The binder in this tutorial covers a surface built from several strands, their nearby loops and one spot on a helix. That surface belongs to 4a-hydroxytetrahydrobiopterin dehydratase from Hydrogenothermaceae, and the binder is a 120-residue nanobody.

Target sequence: MENKTALTREEVLKALEDLEGWQLEFKCITRRFYIEDWAKITAFLKEVANAIEKTNHHPDIIFHTATKTITISTTTHSHGGITQADIDLAKALNQSLEKILG

Starting nanobody: EVQLVESGGGLVKPGGSLRLSCAASGFTFSNYVMAWFRQAPGKEREFVSAILVLGFTYYADSVKGRFTISRDNAKNSLYLQMNSLRAEDTAVYYCAALNSYSDSDEFDYWGQGTLVTVSS

Here is the predicted structure of the unmutated complex.
Amino acid sequence: MENKTALTREEVLKALEDLEGWQLEFKCITRRFYIEDWAKITAFLKEVANAIEKTNHHPDIIFHTATKTITISTTTHSHGGITQADIDLAKALNQSLEKILG
Amino acid sequence: EVQLVESGGGLVKPGGSLRLSCAASGFTFSNYVMAWFRQAPGKEREFVSAILVLGFTYYADSVKGRFTISRDNAKNSLYLQMNSLRAEDTAVYYCAALNSYSDSDEFDYWGQGTLVTVSS
């Protein structure tokens, strides 16, 4: 569920303690996902799309095929910063990655 | 010593274009979020645009669709292409840098600014 209140910097940094690979960058949290196997890359991209649909929260995504990396950056533009919705999306994506690499 | 030196400002008619440049030295440019801010006379400094280390870009609503931020890490340079300029874009434009691994939300380094005047 989207939280409508922007988190303080301290709240974000605390949430990131449990979010492997995510870091605070300006007003966004960002993670780079490296996935070696093409079938797992496509499975992960499907999970990203599912997460967007379920949460109605829309990150920025860059996919570079030559380096097999998917970079995702999320913020809540309407609130001028990071909300619980961004944190929840990051959690869902990490869980999806663990399941796929499993 | 860290330096951020802006250039490309000047006088331009409404609807015109300018390209601002910021030459950076004294730090590892590729590890920094780079941004443009501006300050009009008598107003507070305001955010214009930022480009993250991995290339994501962000824009203030007032400039979306008209301004394009870019960076060239090989040349340690930041750019702002400003199209469809309006009188309200008149300001001193500042280049700023924030270490992407910093715990701070305040920009670490600032340039001296370049004046952009949009006038008939």
């Amino acid at each position: 569920m989207e939280n409508k209140t922007a988190l303080t910097r301290e709240e974000v940094l605390k949430a990131l303690e449990d979010l492997e690979g995510w870091q605070l960058e300006f007003k966004c949290i960002t993670r780079r996902f490296y996935i070696e196997d093409w079938a797992k890359i496509t499975a992960f991209l499907k999970e990203v799309a599912n997460a967007i649909e379920k949460t109605n929260h829309h990150p920025d995504i860059i996919f570079h095929t030559a380096t097999k990396t998917i970079t995702i950056s999320t913020t809540t533009h309407s609130h001028g910063g990071i909300t619980q919705a961004d944190i929840d999306l990051a959690k869902a994506l990490n869980q999806s990655l663990e399941k796929i690499l499993g | 010593e860290v330096q951020l030196v802006e250039s490309g400002g000047g006088l331009v008619k409404p609807g015109g274009s300018l390209r601002l440049s910021c030459a950076a030295s004294g730090f590892t440019f590729s590890n920094y979020v780079m941004a443009w801010f501006r300050q009009a006379p008598g107003k507070e400094r305001e955010f214009v645009s930022a480009i993250l280390v991995l290339g994501f870009t962000y824009y203030a609503d007032s400039v979306k669709g008209r301004f394009t931020i870019s960076r060239d890490n090989a040349k340690n340079s930041l750019y702002l292409q400003m199209n469809s300029l309006r009188a309200e874009d008149t300001a001193v434009y500042y280049c700023a840098a924030l270490n992407s691994y910093s715990d701070s939300d305040e920009f670490d380094y600032w340039g001296q600014g370049t004046l952009v005047t949009v006038s008939s």

Numbering runs sequentially along each chain, not by an antibody scheme. All structures here are predicted, and each effect is calculated at the interface rather than measured.

At the start, the nanobody's Val33, Phe47, Ala50 and Phe107 gather around target Phe26. Its CDR2 loop lies across the target's strands, while CDR3 reaches target Arg9 on the helix. Each trial changes the parent, meaning the best design so far, and is compared with it.

## Trial 1: L98W and D103S

Problem: What happens when CDR3 takes the changes L98W and D103S?

Solution: Predicted binding is essentially unchanged, so the parent stays. Leu98 only grazes target Phe26, whereas tryptophan rests against both Phe26 and Leu24. Ser103 loses the backbone hydrogen bond that Asp103 makes to target Arg9. The gain and loss may cancel, or both may matter little.

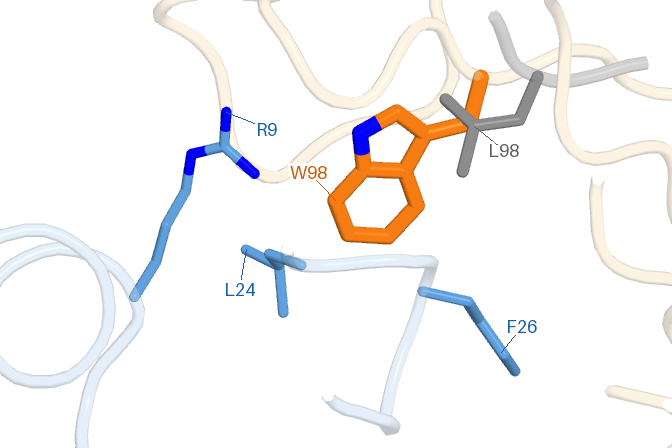
L98W near target Arg9, Leu24 and Phe26, with the old side chain gray, the new one orange and target residues blue. In every panel, a dashed line is a polar contact in that particular model; the description keeps to bonds found in a majority of the models.

## Trial 2: Y58F and D103Y

Problem: Y58F removes a hydroxyl in CDR2, and D103Y adds a ring in CDR3. How does the pair fare?

Solution: The calculation shows no real preference, and neither change is kept. Phe58 stays against target Cys28 and His77 and meets Thr75, but cannot hydrogen-bond to Ser73. Tyr103 bonds to the backbone of target Leu7 and Ile82 and packs broadly around them, yet binder positions 102 and 103 lose their backbone bonds to target Arg9. A wider footprint need not be a better one.

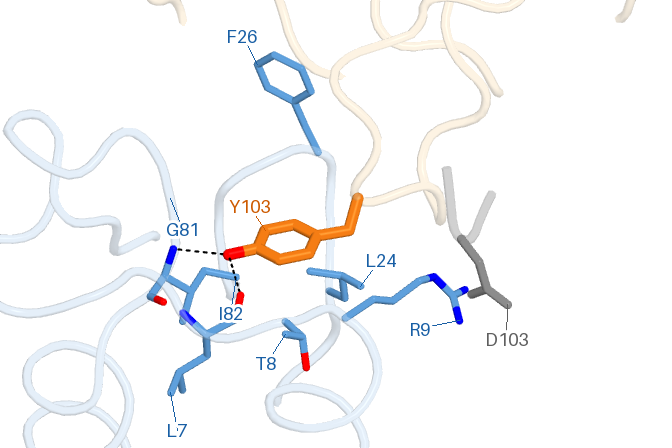
D103Y, with the old binder laid onto the new pose, near target Leu7, Arg9, Leu24 and Ile82.

## Trial 3: L54W, Y58Q and S100A

Problem: What follows from L54W and Y58Q in CDR2, together with S100A in CDR3?

Solution: The predicted effect is about neutral, leaving the parent in place. Trp54 keeps leucine's contact with target Thr71 and adds Arg32. Gln58 retains target Cys28 but gives up His77 and the hydrogen bond to Ser73. Ala100, like serine, merely skims the target strand from Gln23 to Glu25.

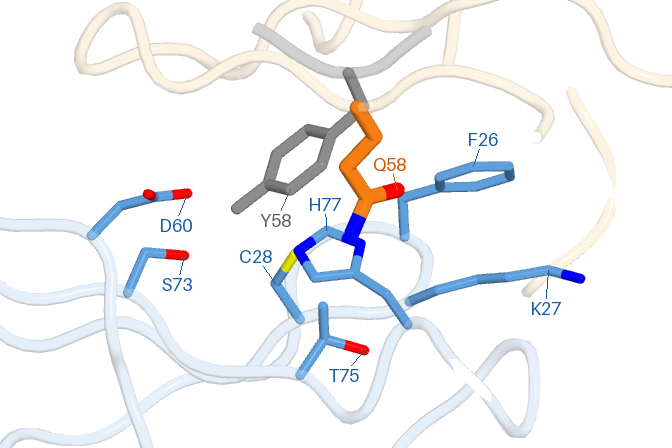
Y58Q near target Cys28, Ser73, Thr75 and His77.

## Trial 4: S100R

Problem: What does S100R, in CDR3, do on its own?

Solution: The modelled interaction gets stronger, and this design becomes the parent. The short serine hardly reaches the target, but arginine forms a salt bridge with target Glu25. Its length and positive charge probably explain the gain, since they complement an acid that the binder already touches through CDR1 and CDR2.

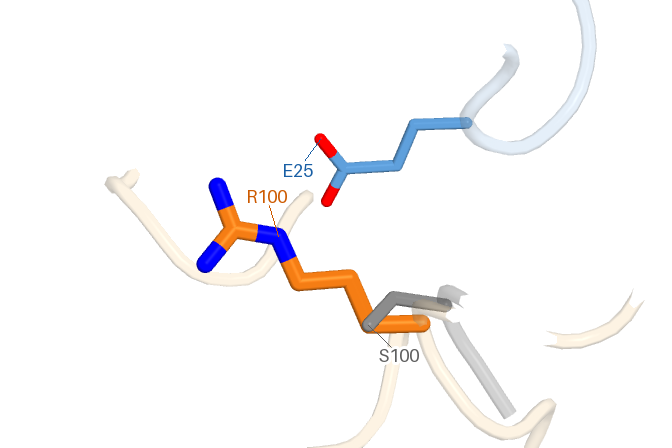
S100R beside target Glu25.

## Trial 5: L52R and V53Y

Problem: How does the interface respond to the neighboring CDR2 changes L52R and V53Y?

Solution: Predicted binding is greatly reduced, and the pair is dropped. In the parent, Leu52 lies against target Glu25, Phe26 and Cys28, and the Val53 backbone bonds to that same glutamate. The variant cannot be placed reliably, so its contacts are unknown. Larger side chains may crowd this spot, even with an acid nearby to attract arginine.

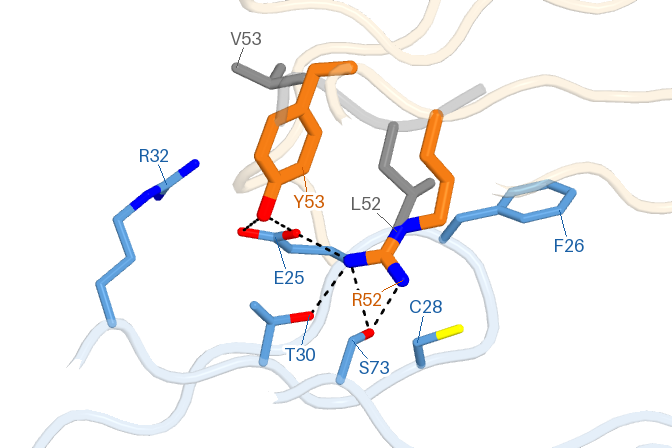
L52R and V53Y near target Glu25, Phe26 and Cys28.

## Trial 6: F56A and S104G

Problem: Two side chains shrink, through F56A in CDR2 and S104G in CDR3. What results?

Solution: The pair is strongly disfavored by the calculation, and the parent stands. No dependable bound arrangement emerges. Phe56 normally spans target Asp60, Ile61, Ile62, Thr71 and Ser73, which alanine is too small to cover. Since Ser104 only brushes target Arg9, the missing ring is the likelier cause, though it is not tested alone.

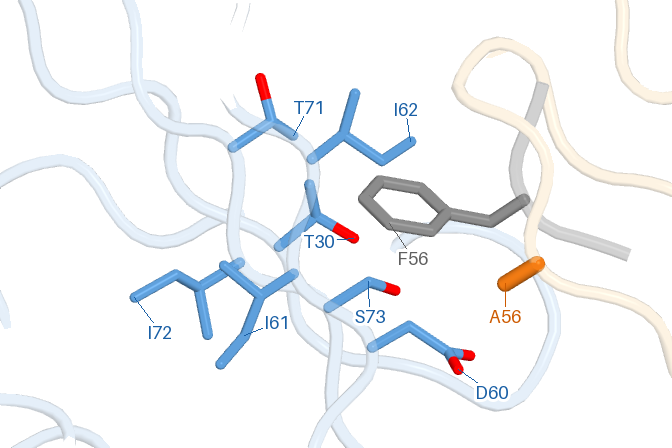
F56A near target Asp60, Ile62, Thr71 and Ser73.

## Trial 7: V33L, L52T and D103G

Problem: With one change in each CDR, what do V33L, L52T and D103G do?

Solution: The modelled interaction becomes much weaker, and nothing is carried forward. The parent's Val33 and Leu52 both press on target Glu25 and Phe26, while its Asp103 backbone bonds to target Arg9. The variant's position is uncertain, but extra bulk at 33 and a shorter, polar residue at 52 could disturb the fit around the target's ring.

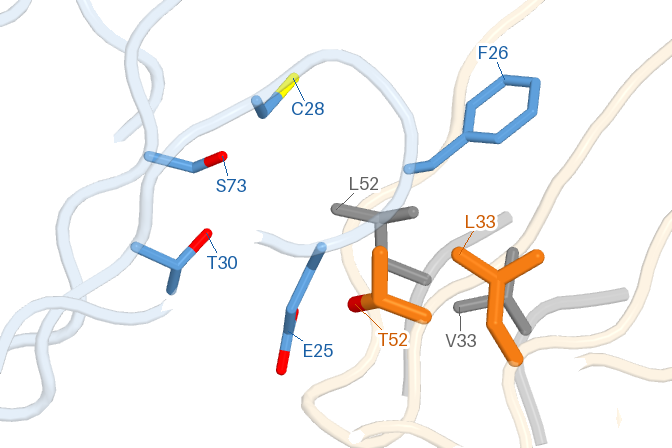
L52T and V33L near target Glu25, Phe26 and Cys28.

## Trial 8: F56R and Y58N

Problem: What if F56R and Y58N replace two CDR2 aromatics with polar side chains?

Solution: The predicted effect is strongly negative, so the parent remains. The changes remove the ring lying over target Ile62 and its neighbors, along with the tyrosine that bonds to target Ser73. No trustworthy new contacts can be read. One plausible cost is burying arginine's charge where a nonpolar ring fits.

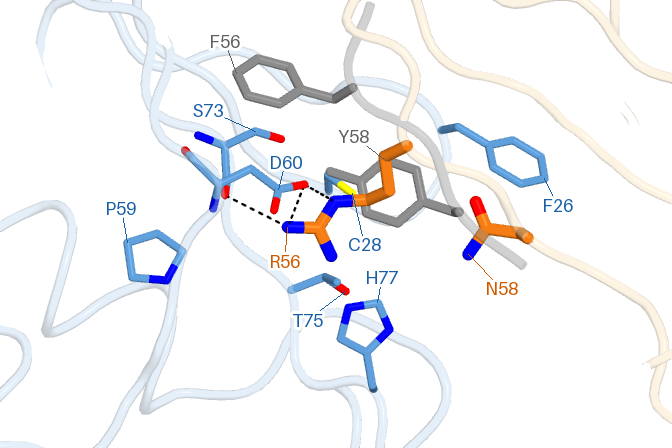
F56R and Y58N near target Cys28, Asp60, Ser73 and His77.

## Trial 9: V53L

Problem: V53L adds a single carbon in CDR2. What is the effect?

Solution: The change is computed to be unfavorable and is set aside. Leu53 touches target Glu25 but lacks valine's backbone hydrogen bond to it. The binder also loses the Arg100 salt bridge and the Val33 contact with that glutamate. Even a conservative change can apparently unsettle partners that share one target residue.

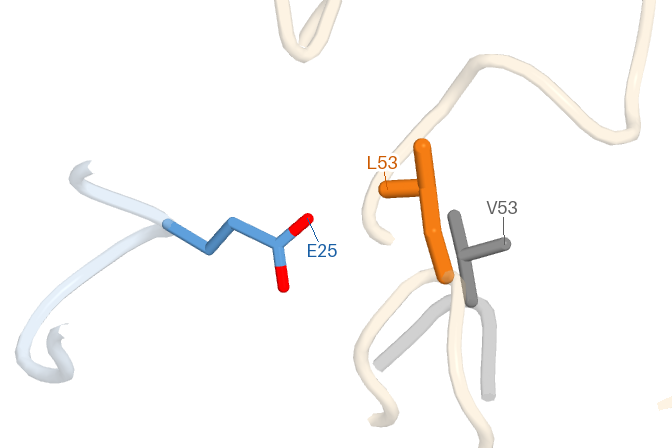
V53L beside target Glu25.

## Trial 10: R100N

Problem: How does the CDR3 change R100N compare with the parent?

Solution: Predicted binding is reduced, and Arg100 stays. Asparagine still touches target Glu25, but a neutral amide cannot form a salt bridge. This single change suggests that contact is not enough here, and that arginine's charge and reach are what count.

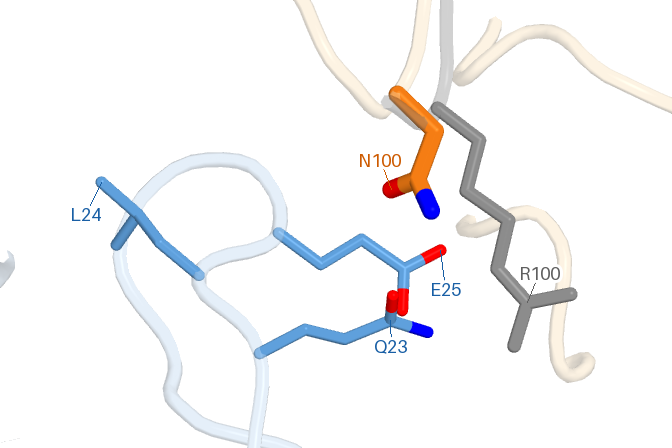
R100N near target Gln23, Leu24 and Glu25.

## Trial 11: V53R, F56H and S104H

Problem: What comes of V53R and F56H in CDR2, plus S104H in CDR3?

Solution: The calculation heavily disfavors the set, and it is discarded. In the parent, Val53 bonds through its backbone to target Glu25, Phe56 covers the patch around target Ile62, and Ser104 scarcely meets the target. The variant has no reliable placement. Bulk at 53 or a more polar ring at 56 could be responsible.

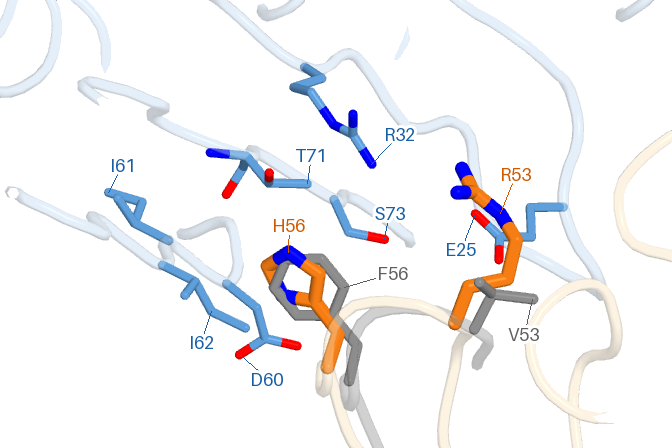
F56H and V53R near target Glu25, Asp60, Ile62 and Thr71.

## Trial 12: L98D and D105N

Problem: L98D and D105N move a negative charge within CDR3. Which way does the prediction go?

Solution: The modelled interaction gets far weaker, so the parent is retained. Leu98 makes only glancing contact with target Phe26, as does Asp105 with target Arg9, and the variant yields no credible complex. These contacts do not explain so large a loss, though a carboxylate near the nonpolar cluster around target Phe26 could be costly.

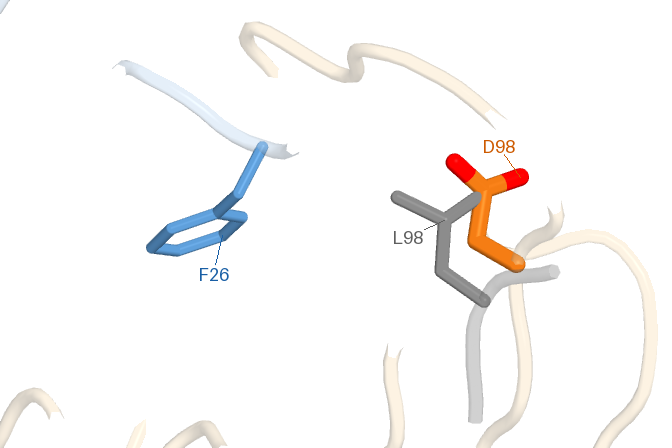
L98D beside target Phe26.

## Trial 13: L54T and R100G

Problem: How does the design fare with L54T in CDR2 and R100G in CDR3?

Solution: Predicted binding falls sharply, and both changes are dropped. The parent's Leu54 rests on target Thr71, and its Arg100 pairs with target Glu25. The new arrangement is too uncertain to describe, but glycine cannot supply that salt bridge and may loosen the loop. Threonine's share of the loss is unknown.

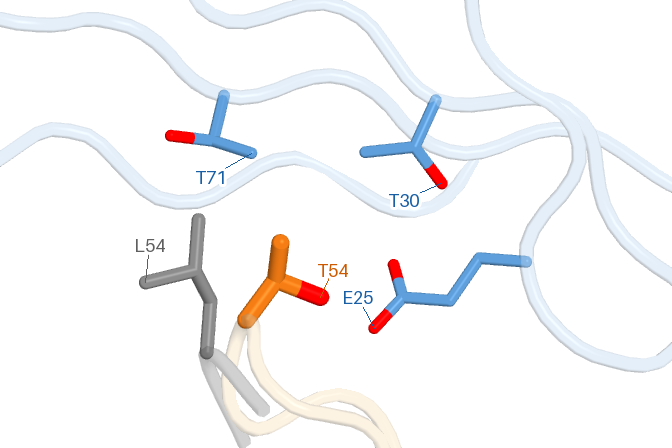
L54T near target Glu25, Thr30 and Thr71.

## Trial 14: L54P and Y58H

Problem: What happens when CDR2 receives L54P and Y58H?

Solution: The pair is computed to be favorable, and both join Arg100 in a new parent. Pro54 keeps the contact with target Thr71. His58 lies against target Phe26, giving up tyrosine's contacts with target Cys28, Thr75 and His77 and its bond to Ser73. Proline may steady the loop, and histidine may help enclose the target's ring, but neither is isolated.

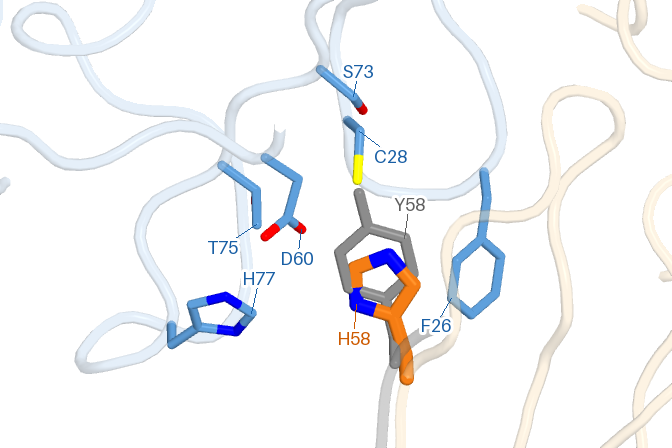
Y58H near target Phe26, Cys28, Ser73 and His77.

## Trial 15: E106D

Problem: E106D shortens an acidic side chain in CDR3. What follows?

Solution: Predicted binding stays about level, and Glu106 is kept. Neither residue has a lasting contact with the target and the charge is the same, so the interface probably has little to respond to.

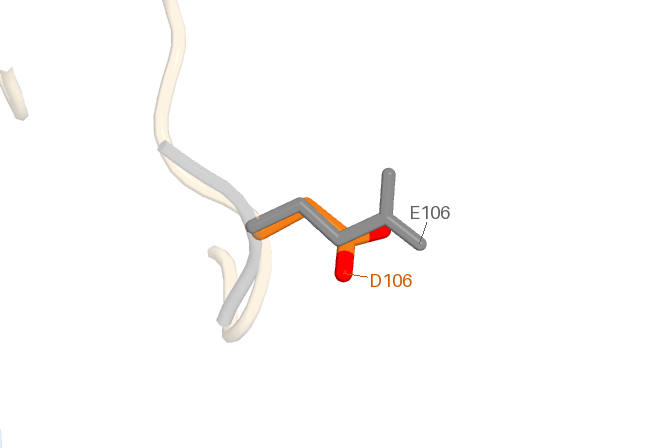
E106D, with no target residue close enough to be drawn.

## Trial 16: V53T, P54F and R100A

Problem: What is the net effect of V53T and P54F in CDR2, with R100A in CDR3?

Solution: The predicted effect is negative, and the parent holds. Thr53 keeps the backbone bond to target Glu25 and adds a side-chain bond. Phe54 extends from target Thr71 to Thr30 and Arg32, and Phe56 picks up target Ile72. However, Ala100 touches target Glu25 without a salt bridge, and Tyr101 leaves target Gln23. Losing the charge pair, and perhaps proline's rigidity, may outweigh the additions.

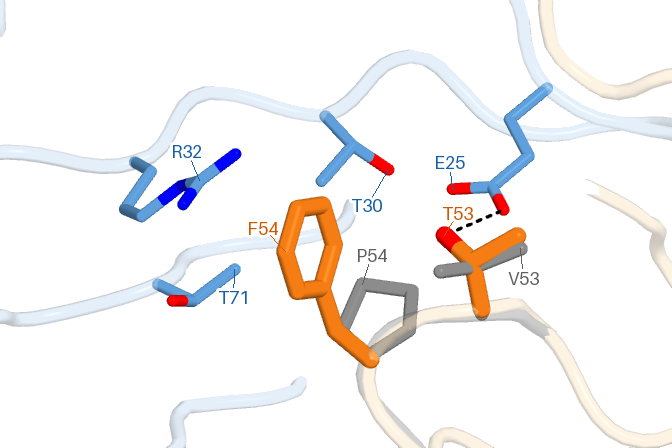
P54F and V53T near target Glu25, Thr30, Arg32 and Thr71.

## Trial 17: D103G

Problem: What does the CDR3 change D103G do by itself?

Solution: The modelled interaction is about as strong as before, so the parent keeps Asp103. Glycine loses the contact with target Leu13 but preserves the hydrogen bond to target Arg9. That bond uses the binder's backbone, which may be why the side chain is dispensable.

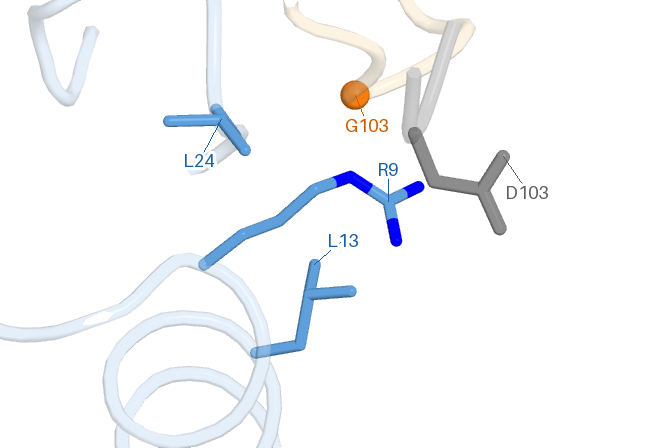
D103G near target Arg9, Leu13 and Leu24.

## Trial 18: N99E, Y101H and D103G

Problem: What if D103G comes with two other CDR3 changes, N99E and Y101H?

Solution: Predicted binding is greatly improved, and all three enter the parent. Where Tyr101 simply rests on target Gln23, His101 also hydrogen-bonds to it and to the backbone of target Leu24. Gly103 loses the bond to target Arg9 and the contact with Leu13, while position 99 has no persistent contact before or after.

Elsewhere, the Ser102 backbone gains a bond to target Arg9, Asp105 forms a salt bridge with target Lys27, and Phe56 reaches target Ile72. CDR3 seems to settle differently. D103G alone is neutral, which points to the other changes or to the combination.

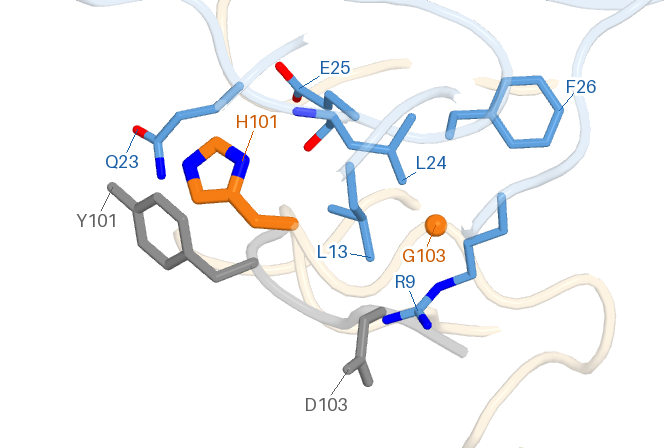
Y101H and D103G near target Arg9, Leu13, Gln23 and Leu24.

## Trial 19: R100G and H101Y

Problem: How do the adjacent CDR3 changes R100G and H101Y fare?

Solution: They are disfavored by the calculation and are not kept. Gly100 loses hold of target Glu25. Tyr101 bonds to that glutamate and touches target Gln23 and Thr30, but lacks histidine's hydrogen bonds. The binder's His58, Ser102 and Asp105 also lose their respective links to target Phe26, Arg9 and Lys27, suggesting a disturbance that spreads beyond the changed residues.

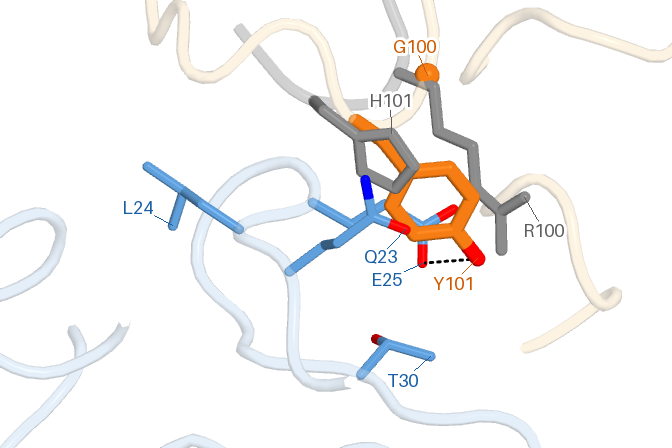
H101Y and R100G near target Gln23, Leu24, Glu25 and Thr30.

## What the predictions favor

The best design is that of trial 18, carrying L54P, Y58H, N99E, S100R, Y101H and D103G. Its predicted binding is far better than that of the starting nanobody, and its interface is modelled with confidence.

Final nanobody: EVQLVESGGGLVKPGGSLRLSCAASGFTFSNYVMAWFRQAPGKEREFVSAILVPGFTHYADSVKGRFTISRDNAKNSLYLQMNSLRAEDTAVYYCAALERHSGSDEFDYWGQGTLVTVSS

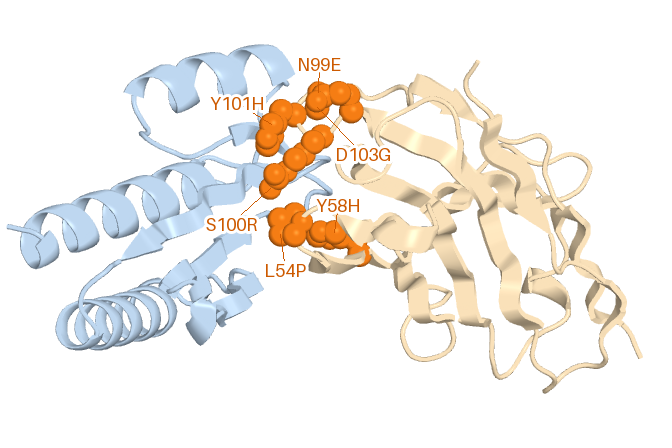
The whole final complex, with the target pale blue, the binder pale orange and side chains that differ from the start as orange spheres.

The predictions favor a largely nonpolar enclosure for target Phe26, supplied by the binder's Val33, Phe47, Ala50, Leu52, His58, Leu98 and Phe107. They also favor phenylalanine at binder position 56, across the strands bearing target Ile62 and Thr71. Every replacement of Leu52 or Phe56 comes with a large predicted loss, although always alongside other changes. Pro54 and His58 are favored as a pair.

Target Glu25 is best served by a backbone hydrogen bond from a compact Val53 and a salt bridge from a long, positive Arg100. Single changes support both preferences. In the rest of CDR3, Glu99, His101 and Gly103 are favored together, in a loop that makes polar links to target Gln23, Leu24, Arg9 and Lys27. Binder position 103 tolerates varied side chains, and 106 accepts either acid.

The calculations argue against small or polar replacements at binder positions 52 and 56, larger residues at 53 and the loss of Arg100, and probably against an acid at 98. Extra packing at the edges is not expected to make up for disturbing the contacts around target Glu25 and Phe26.